# Binder variants against thymidylate kinase from Nocardia terpenica

Target, thymidylate kinase (possibly one domain of it): MPENSPDPLLICISGGDGSGKSTQVAALEKQLTDRGIHTATATIWDPFTDPFVAERLPFRTREDVFAYVRILGPGARGYFLFHWMRLAFDRALAHSPNILLINAYWYKYFATEIAHGADPKTLRACTQGFPTPHHTFYLRITPETALSRKHDRSDYESGYGDERTFIEFQRRSLRTLDELADELSWTPLDATLPPDDITDAILESLGPVRR

Binder, starting sequence: SEEMDEQIDELLENDPFDVYLVALNFFQDKLDEAEEEGDEEKAYFYDSAIFLLHFQGDESDDAEVVKSVGRVIFEDDPELLEEFVEFAKEKLNN

Predicted structure:
């Protein structure tokens, strides 16, 4: 009986761009599934891969979404991002998993919209309906270190491009994520560690949660 | 268009992440210019281009991000595409 199923354990992986969120979600899903735990994931793009939703979308491709988002201002854009993330979240829950792994949740999009100049009070009001995950792991890395990992050449240097625009935007976004981390008591992890070590640390932390 | 795709593909012979950074810088310059001129419609447009680059940038293939955003932003503006290509060639040459 569906009403007899335990509520799913909600686990969010948060962090800035380049912190490895998707890598960790994929690794955790594999390891939990290998342990026989029914595990689902939720990311903002899931409506394109959910068979029921995808066939009913007014968008055929991600580029159609991009064309639509282009006409939205910061106020309307935030509503769309939260709407889309909530759809993905609700669809993942409808599969009645034991564990739901949430990639970024509303946290990333709240932070990036504020970095683009959106009003924090208006955006925060829109988040009231999102349940707080039981655990949120915060993959912490500086924008400079994240950049050096993407270049993956010799020593990091300011090549031909001005990386300040990227770094300044990411710093603004990370300030908001840091504030959420304090407010919501996220568990910080050093994103510069090898990915397998990060996965192991998360799994060790979750061990008591076989509920 | 095919012509736009070819111009962007030529730029992507460079490291795609470097082209991505150049694109961010280009649209930031355009946004700053539009704000200084008080042109709210242009500022809105260039802010959306910056947004799209960041929205896709996490965990995505940088070359595909640049091409996707390029198609959306430049689709009916060959003059803006030309400006971008010239800007990018200068930055990527140094």
């Amino acid at each position: 009986m569906p009403e007899n199923s335990p509520d799913p354990l909600l686990i969010c992986i948060s962090g800035g761009d380049g912190s490895g969120k998707s890598t960790q979600v994929a690794a955790l899903e594999k390891q939990l599934t290998d342990r026989g735990i029914h595990t689902a994931t939720a990311t903002i793009w899931d409506p394109f891969t959910d068979p029921f939703v995808a066939e009913r979308l007014p968008f055929r491709t991600r580029e159609d979404v991009f064309a639509y988002v282009r006409i939205l201002g910061p106020g309307a854009r935030g509503y769309f991002l939260f709407h889309w993330m909530r759809l993905a979240f609700d669809r993942a829950l409808a599969h009645s998993p034991n564990i739901l792994l949430i990639n970024a949740y509303w946290y990333k999009y709240f932070a990036t919209e504020i970095a683009h100049g959106a009003d924090p009070k208006t955006l925060r009001a829109c988040t009231q309906g999102f349940p707080t995950p039981h655990h949120t792991f915060y993959l912490r890395i500086t924008p400079e270190t994240a950049l050096s990992r993407k270049h993956d050449r010799s020593d990091y240097e300011s090549g031909y491009g001005d990386e300040r625009t990227f770094i300044e935007f990411q710093r603004r976004s990370l300030r908001t994520l840091d504030e959420l981390a304090d407010e919501l008591s996220w568990t910080p992890l050093d994103a510069t560690l090898p990915p397998d070590d990060i996965t192991d640390a998360i799994l060790e932390s979750l061990g008591p949660v076989r509920r | 268009s095919e012509e736009m795709d070819e111009q962007i593909d030529e730029l992507l012979e460079n490291d795609p992440f470097d082209v991505y950074l150049v694109a961010l810088n280009f649209f930031q310059d355009k946004l700053d210019e539009a704000e200084e001129e008080g042109d709210e419609e242009k500022a809105y447009f260039y802010d959306s281009a910056i947004f799209l680059l960041h929205f896709q940038g996490d965990e995505s293939d940088d070359a595909e991000v640049v091409k996707s955003v390029g198609r959306v932003i430049f689709e009916d503006d060959p003059e803006l595409l030309e400006e971008f290509v010239e800007f990018a060639k200068e930055k990527l040459n140094n």

Every structure and every binding outcome on this page comes from computation; nothing here has been measured.

## 1. D15V and S68F

Under D15V and S68F, predicted binding to the target is unaffected, so the parent stays as it is. D15 sits in a loop and has no lasting contact with the target; V15 touches the target's S154. S68, on helix 4, rests against the target's E63 and F66, and F68 keeps both while adding R62. The binder's D18 loses its salt bridge with the target's R153. The larger aromatic surface may offset that loss, though the two substitutions cannot be separated.

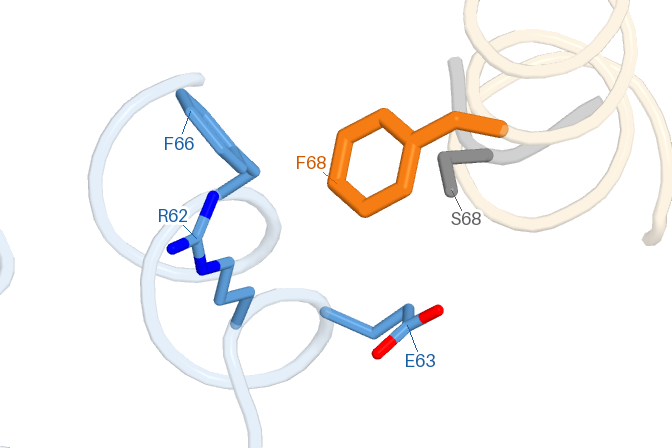
Close-up of S68F with the target's R62, E63 and F66; the old side chain is gray, the new one orange and the target residues blue. Here and below, any dashes link polar atoms that lie close in one sampled model; only those that persist from model to model count as bonds in the text.

## 2. V19A, Y44F and L52A

V19A, Y44F and L52A together leave the binder a weaker binder, by prediction, and none is carried forward. On helix 3, the side chain of Y44 hydrogen-bonds to the target's backbone at I71, L72 and G73. F44 still lies against that stretch and also reaches R70, but it has no hydroxyl with which to keep the bonds. L52, also on helix 3, touches the target's F66 and V69; the smaller A52 keeps only F66. V19 has no lasting contact before or after. Lost polar bonds and lost hydrophobic surface are both plausible causes.

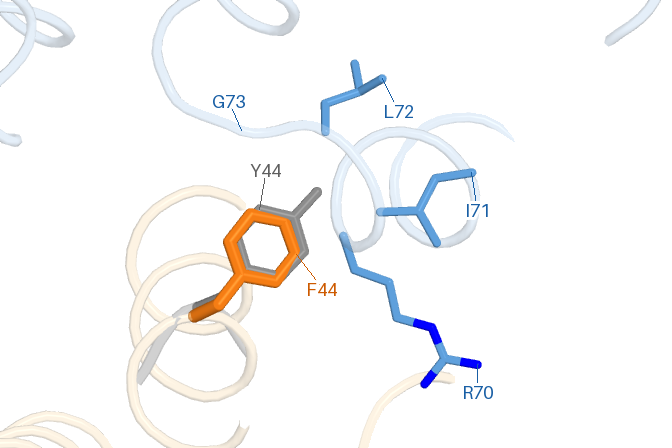
Close-up of Y44F with the target's R70, I71, L72 and G73.

## 3. D18V, F51Q and N94L

The likely effect of D18V, F51Q and N94L is that binding gets weaker, and the parent is kept. D18, on helix 2, forms a salt bridge with the target's R153 and touches Y160; V18 has no charge to offer and meets Y156 instead. F51, on helix 3, fills a space between the target's V69, R77, L81 and H116. Q51 gains a hydrogen bond to R77 but no longer reaches V69 or L81. N94, near the chain's end, is out of contact either way. The new polar bond probably does not repay the lost charge pair and hydrophobic contact.

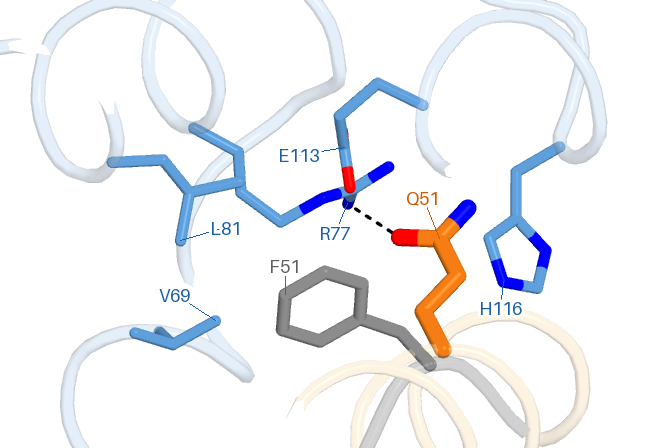
Close-up of F51Q with the target's V69, R77, L81, E113 and H116.

## 4. D58H and S68K

Computationally, the binder carrying D58H and S68K bound unfavorably compared with the parent, which remains in place. D58 is a loop residue with salt bridges to the target's K21 and K108 and a hydrogen bond to the backbone of G18, despite lying near the target's own acidic D17. H58 gives up those bonds for one hydrogen bond to K150 and contacts with D17, G18, K150 and F166. K68 touches E63 and F66 just as S68 does. The likelier weakness is the loss of a negative charge among lysines, but S68K is not tested alone.

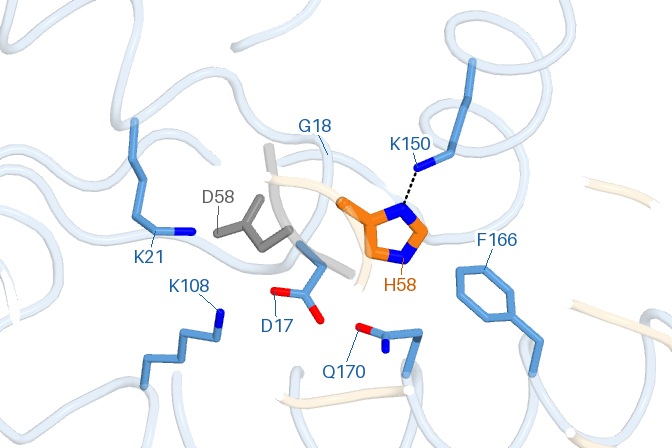
Close-up of D58H with the target's D17, G18, K21, K108, K150, F166 and Q170.

## 5. S68Y

The S68Y variant is predicted to lose affinity for the target, and S68 stays in the parent. This substitution stands alone, so the result belongs to it. Y68 keeps the contact with the target's F66 but drops E63, and the D18 salt bridge with R153 disappears. That salt bridge is also missing in the S68F variant, which is predicted to hold level, so its loss is not a sufficient explanation. The narrower contact of Y68 may matter more, since F68 spans R62, E63 and F66.

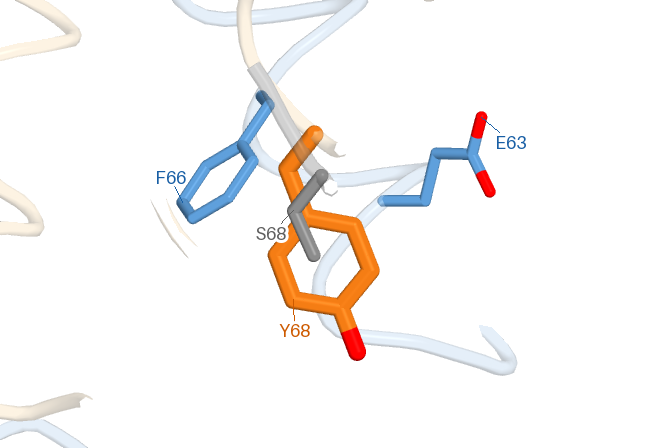
Close-up of S68Y with the target's E63 and F66.

## 6. Y44L, D47I and E59L

The modeled complex suggests that Y44L, D47I and E59L, versus the parent, greatly loosen binding to the target; the parent is unchanged. The variant's placement is too uncertain for its new contacts to be read. In the parent, Y44 bonds to the target's backbone from I71 to G73, while D47 forms a salt bridge with R77 and a hydrogen bond to H116. E59, in the loop after helix 3, only grazes S22. Leucine and isoleucine can make none of those polar bonds, which probably contributes, though the share of each substitution is unknown.

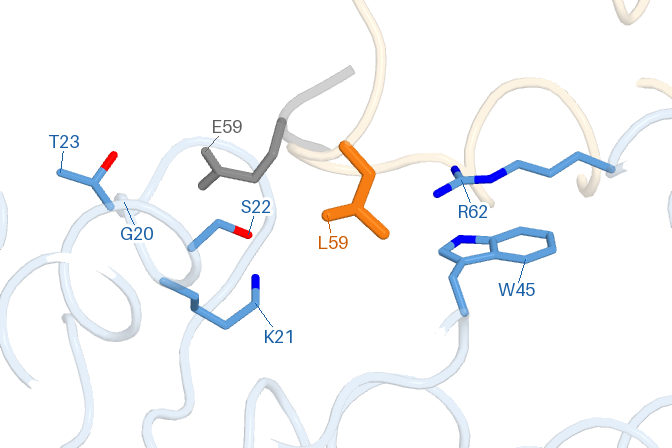
Close-up of E59L, with the variant laid onto the earlier design's pose, and the target's G20, K21, S22, T23, W45 and R62.

## 7. Y20F, N25S and F55Y

Under Y20F, N25S and F55Y, binding to the target is predicted to be worse, and the parent carries on without them. Y20 and F20, on helix 2, both rest against the target's F166. N25 hydrogen-bonds to the backbone of D162 and to T165; the shorter S25 still touches D162 but makes neither bond. F55, on helix 3, sits among the target's W45, F66, L81 and Y109, and Y55 touches the same four. The clearest loss is at N25, although a hydroxyl placed among hydrophobic residues could also cost something.

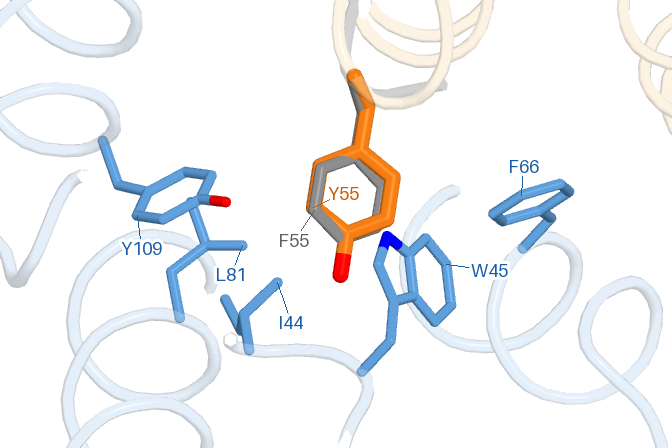
Close-up of F55Y with the target's I44, W45, F66, L81 and Y109.

## 8. F51S, R71N and K91I

F51S, R71N and K91I leave the binder a weaker binder in the model, so the parent again stands. No dependable placement emerges for this variant, and only the parent's contacts can be discussed. There, F51 fills the space between the target's V69, R77, L81 and H116, and R71, on helix 4, forms a salt bridge with E63. K91, on helix 5, lies at the edge near Y160. Serine is small and polar where phenylalanine is large and hydrophobic, and asparagine has no charge to pair with E63; either change could contribute.

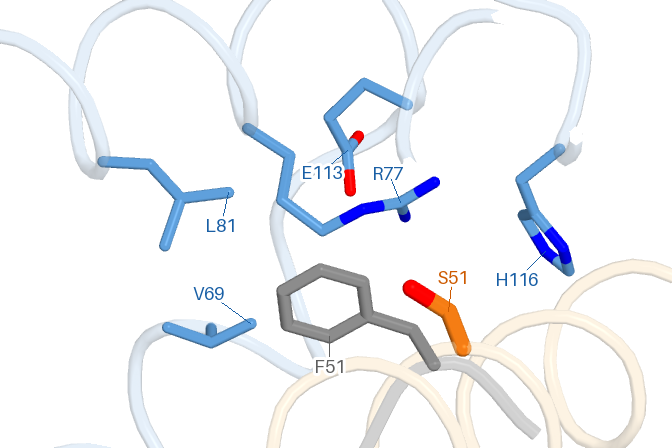
Close-up of F51S with the target's V69, R77, L81, E113 and H116.

## 9. D18I, Y44R and H54K

The likely effect of D18I, Y44R and H54K is that binding gets much weaker, and the parent is retained. The pose is again too unsure to give new contacts. The parent's D18 pairs with the target's R153, its Y44 bonds to the backbone from I71 to G73, and its H54, on helix 3, touches F169. Isoleucine cannot pair with R153, which is one plausible cost. The model does not show which of the three substitutions does the most harm.

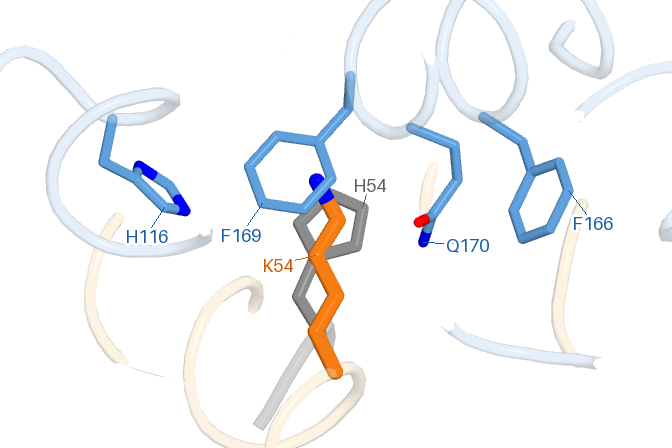
Close-up of H54K with the target's H116, F166, F169 and Q170.

## 10. V65T and E75M

Computationally, the binder carrying V65T and E75M bound favorably compared with the parent, and both substitutions are carried forward. Both positions are on helix 4 and neither has a lasting contact at the start; T65 comes just within reach of the target's F66, while M75 stays clear. Elsewhere, F45's backbone and S48 gain hydrogen bonds to the target's R70, and F55 reaches V69. Against that, D47 loses its salt bridge with R77, D62 loses its own with K150, and I50 leaves H116. These mixed contacts do not explain the gain.

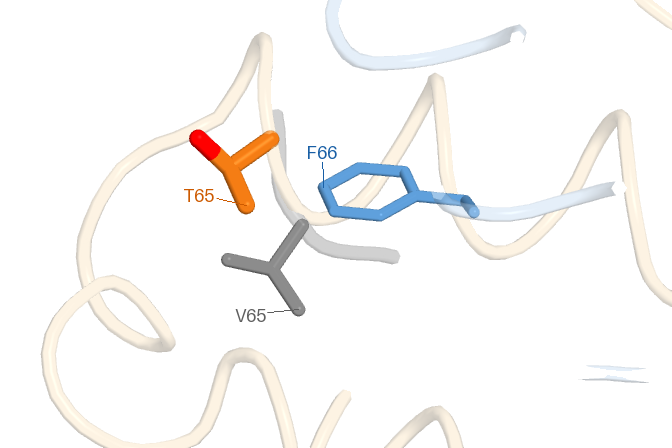
Close-up of V65T with the target's F66.

## 11. N25K and F51T

The N25K and F51T variant is predicted to keep the affinity of the parent, which is not replaced. K25 gives up N25's hydrogen bonds to the target's D162 backbone and T165, and only skims D162. T51 keeps R77 and H116 but loses V69. Among the neighbors, L52 gains contact with R70 while Q56 loses F66. On contacts alone a weaker result might be expected, so the level outcome is left unexplained.

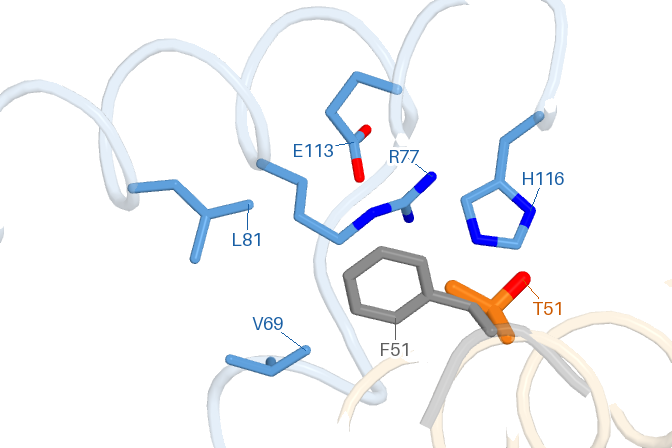
Close-up of F51T with the target's V69, R77, L81, E113 and H116.

## 12. A49E

The modeled complex suggests that A49E, versus the parent, greatly loosens binding to the target, and A49 is kept. A49, on helix 3, lies close to the target's R70 with little contact. E49 forms a salt bridge with R70, but the hydrogen bonds to R70 from S48 and from F45's backbone vanish, as does Y20's contact with F166. The new charge pair may come at the expense of its neighbors, though this hardly accounts for so large a drop.

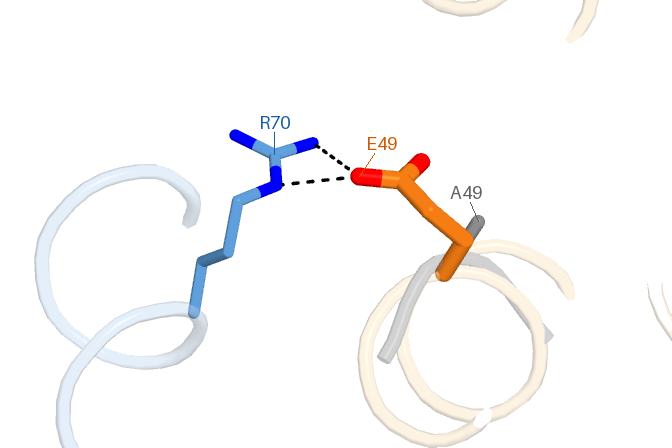
Close-up of A49E with the target's R70.

## 13. G57H

Under G57H, predicted binding to the target is worse, and G57 remains in the parent. G57 is a loop residue just before D58, near the target's D17. H57 gains a hydrogen bond to K150 and touches K150 and F166. At the same time, S48 and F45's backbone lose their hydrogen bonds to R70, and L21 leaves L147. The bulkier side chain may disturb the fit elsewhere by more than its own contacts return.

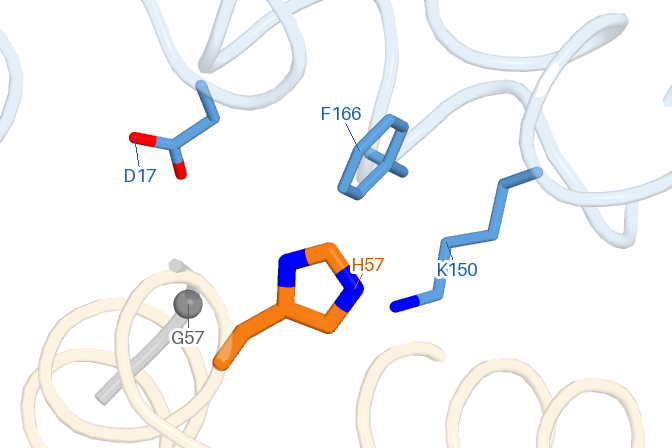
Close-up of G57H with the target's D17, K150 and F166.

## 14. Q7K, F45N and F55L

Q7K, F45N and F55L leave the binder a stronger binder, according to the prediction, and all three join the parent. Position 7, on helix 1, has no lasting contact with either residue. On helix 3, N45 keeps the backbone hydrogen bond to the target's R70 and adds one from its side chain. L55 keeps L81 and Y109 but gives up W45, F66 and V69, while its backbone bonds to K108. A polar partner for R70 is a plausible benefit, but the gain cannot be assigned to one substitution.

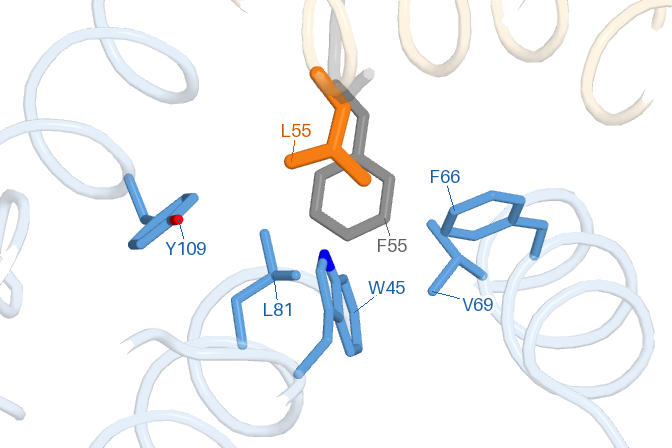
Close-up of F55L with the target's W45, F66, V69, L81 and Y109.

## 15. Q56M

The likely effect of Q56M is that binding gets stronger, and M56 enters the parent. Q56, near the end of helix 3, hydrogen-bonds to the target's R62 and touches F66. M56 gives up that bond, keeps F66 and adds W45, while T65 now bonds to R62. A hydrophobic side chain probably suits these two aromatic residues better than an amide does.

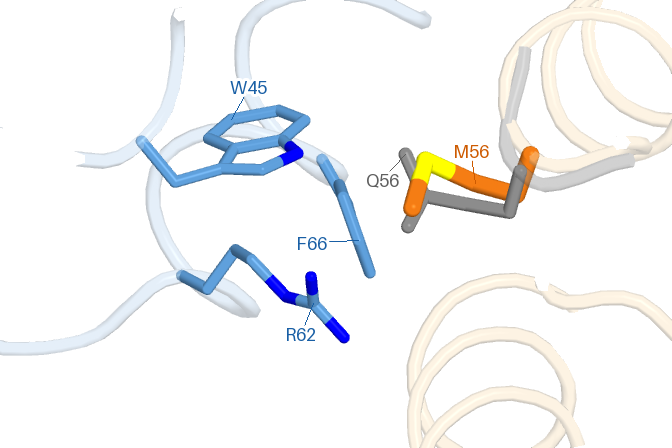
Close-up of Q56M with the target's W45, R62 and F66.

## 16. F17H, L21M and L24D

Computationally, the binder carrying F17H, L21M and L24D bound comparably to the parent, which stays unchanged. All three lie on helix 2. H17 keeps the target's L147 and K150 and adds H151; M21 keeps E163 and F166; D24 only skims T165 and F166, where L24 rests firmly on F166. The contacts that H17 and M21 preserve may help explain the level result.

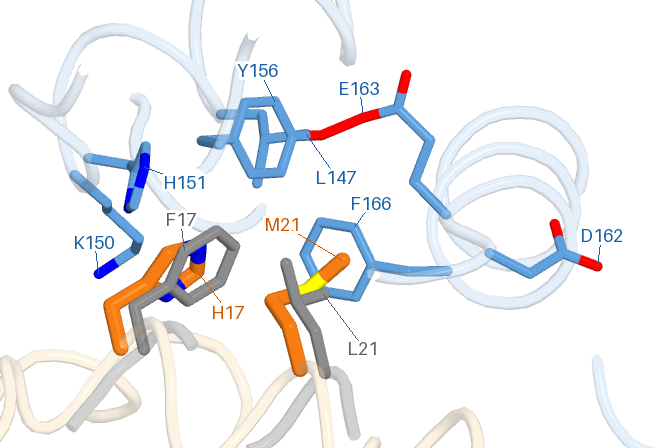
Close-up of F17H and L21M with the target's L147, K150, H151, Y156, D162, E163 and F166.

## 17. S48T, F51V and L52I

The S48T, F51V and L52I variant is predicted to lose affinity for the target, and none of the three is adopted. T48 keeps S48's hydrogen bond to R70, and I52 keeps F66 and R70 while adding V69. F51 touches the target's V69, R77, L81, T112, E113 and H116; V51 reaches only R77 and H116. The smaller side chain at 51 is the likeliest weakness, though not an isolated one.

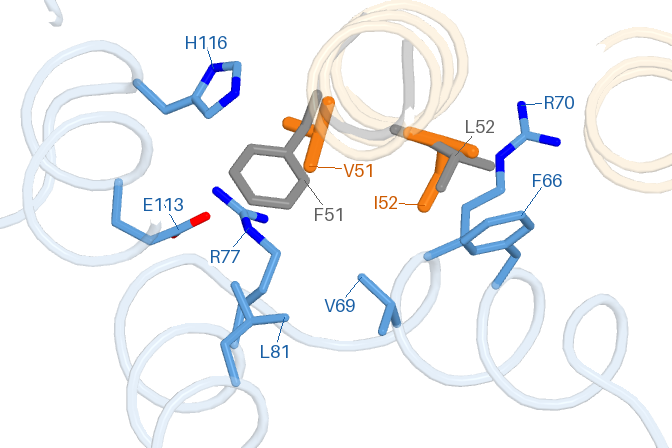
Close-up of F51V and L52I with the target's F66, V69, R70, R77, L81, E113 and H116.

## The resulting design

The best design is the Q56M variant, which also carries V65T, E75M, Q7K, F45N and F55L. It is predicted to bind far better than the starting design.

Final binder sequence: SEEMDEKIDELLENDPFDVYLVALNFFQDKLDEAEEEGDEEKAYNYDSAIFLLHLMGDESDDAETVKSVGRVIFMDDPELLEEFVEFAKEKLNN

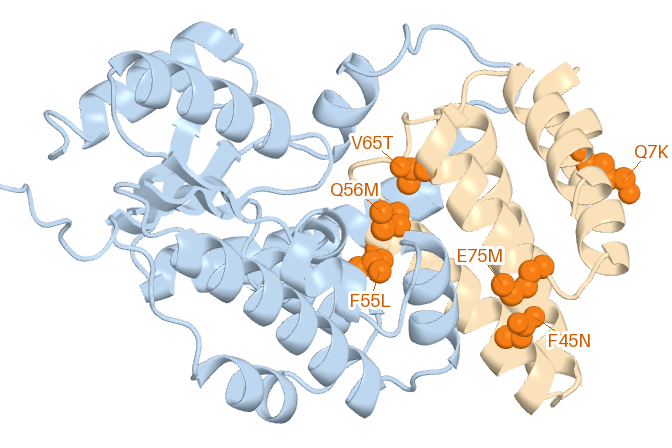
The whole final complex, with the target pale blue, the binder pale orange and the side chains that differ from the start shown as orange spheres.

## What this target wants from a binder

The predictions favor a binder whose helix 3 carries most of the interface. Position 51 seems to want a large hydrophobic side chain: Q, S and V all appear in weaker variants, though T holds level alongside N25K. Position 56 gives the clearest lesson, since M alone improves on Q beside the target's W45 and F66. Y44 looks worth keeping for its bonds to the target's backbone, as F, L and R all occur in weaker combinations. N45 and L55 arrive together in a stronger variant, so their separate value is open.

Acidic side chains suit the basic patches: D18 faces R153, and D58 faces K21. Variants that replace either one are predicted to be weaker, always with other changes present. On helix 4, R71 pairs with the target's E63, and position 68 is sensitive to detail, with Y alone weaker than S.

On helix 2, contact with F166 recurs, yet position 24 tolerates D in one combination. What to avoid is clearest from the single substitutions: a glutamate at A49, even though it pairs with R70, and a histidine at G57, even though it gains contacts of its own. A new bond is not enough if the surrounding interface gives way.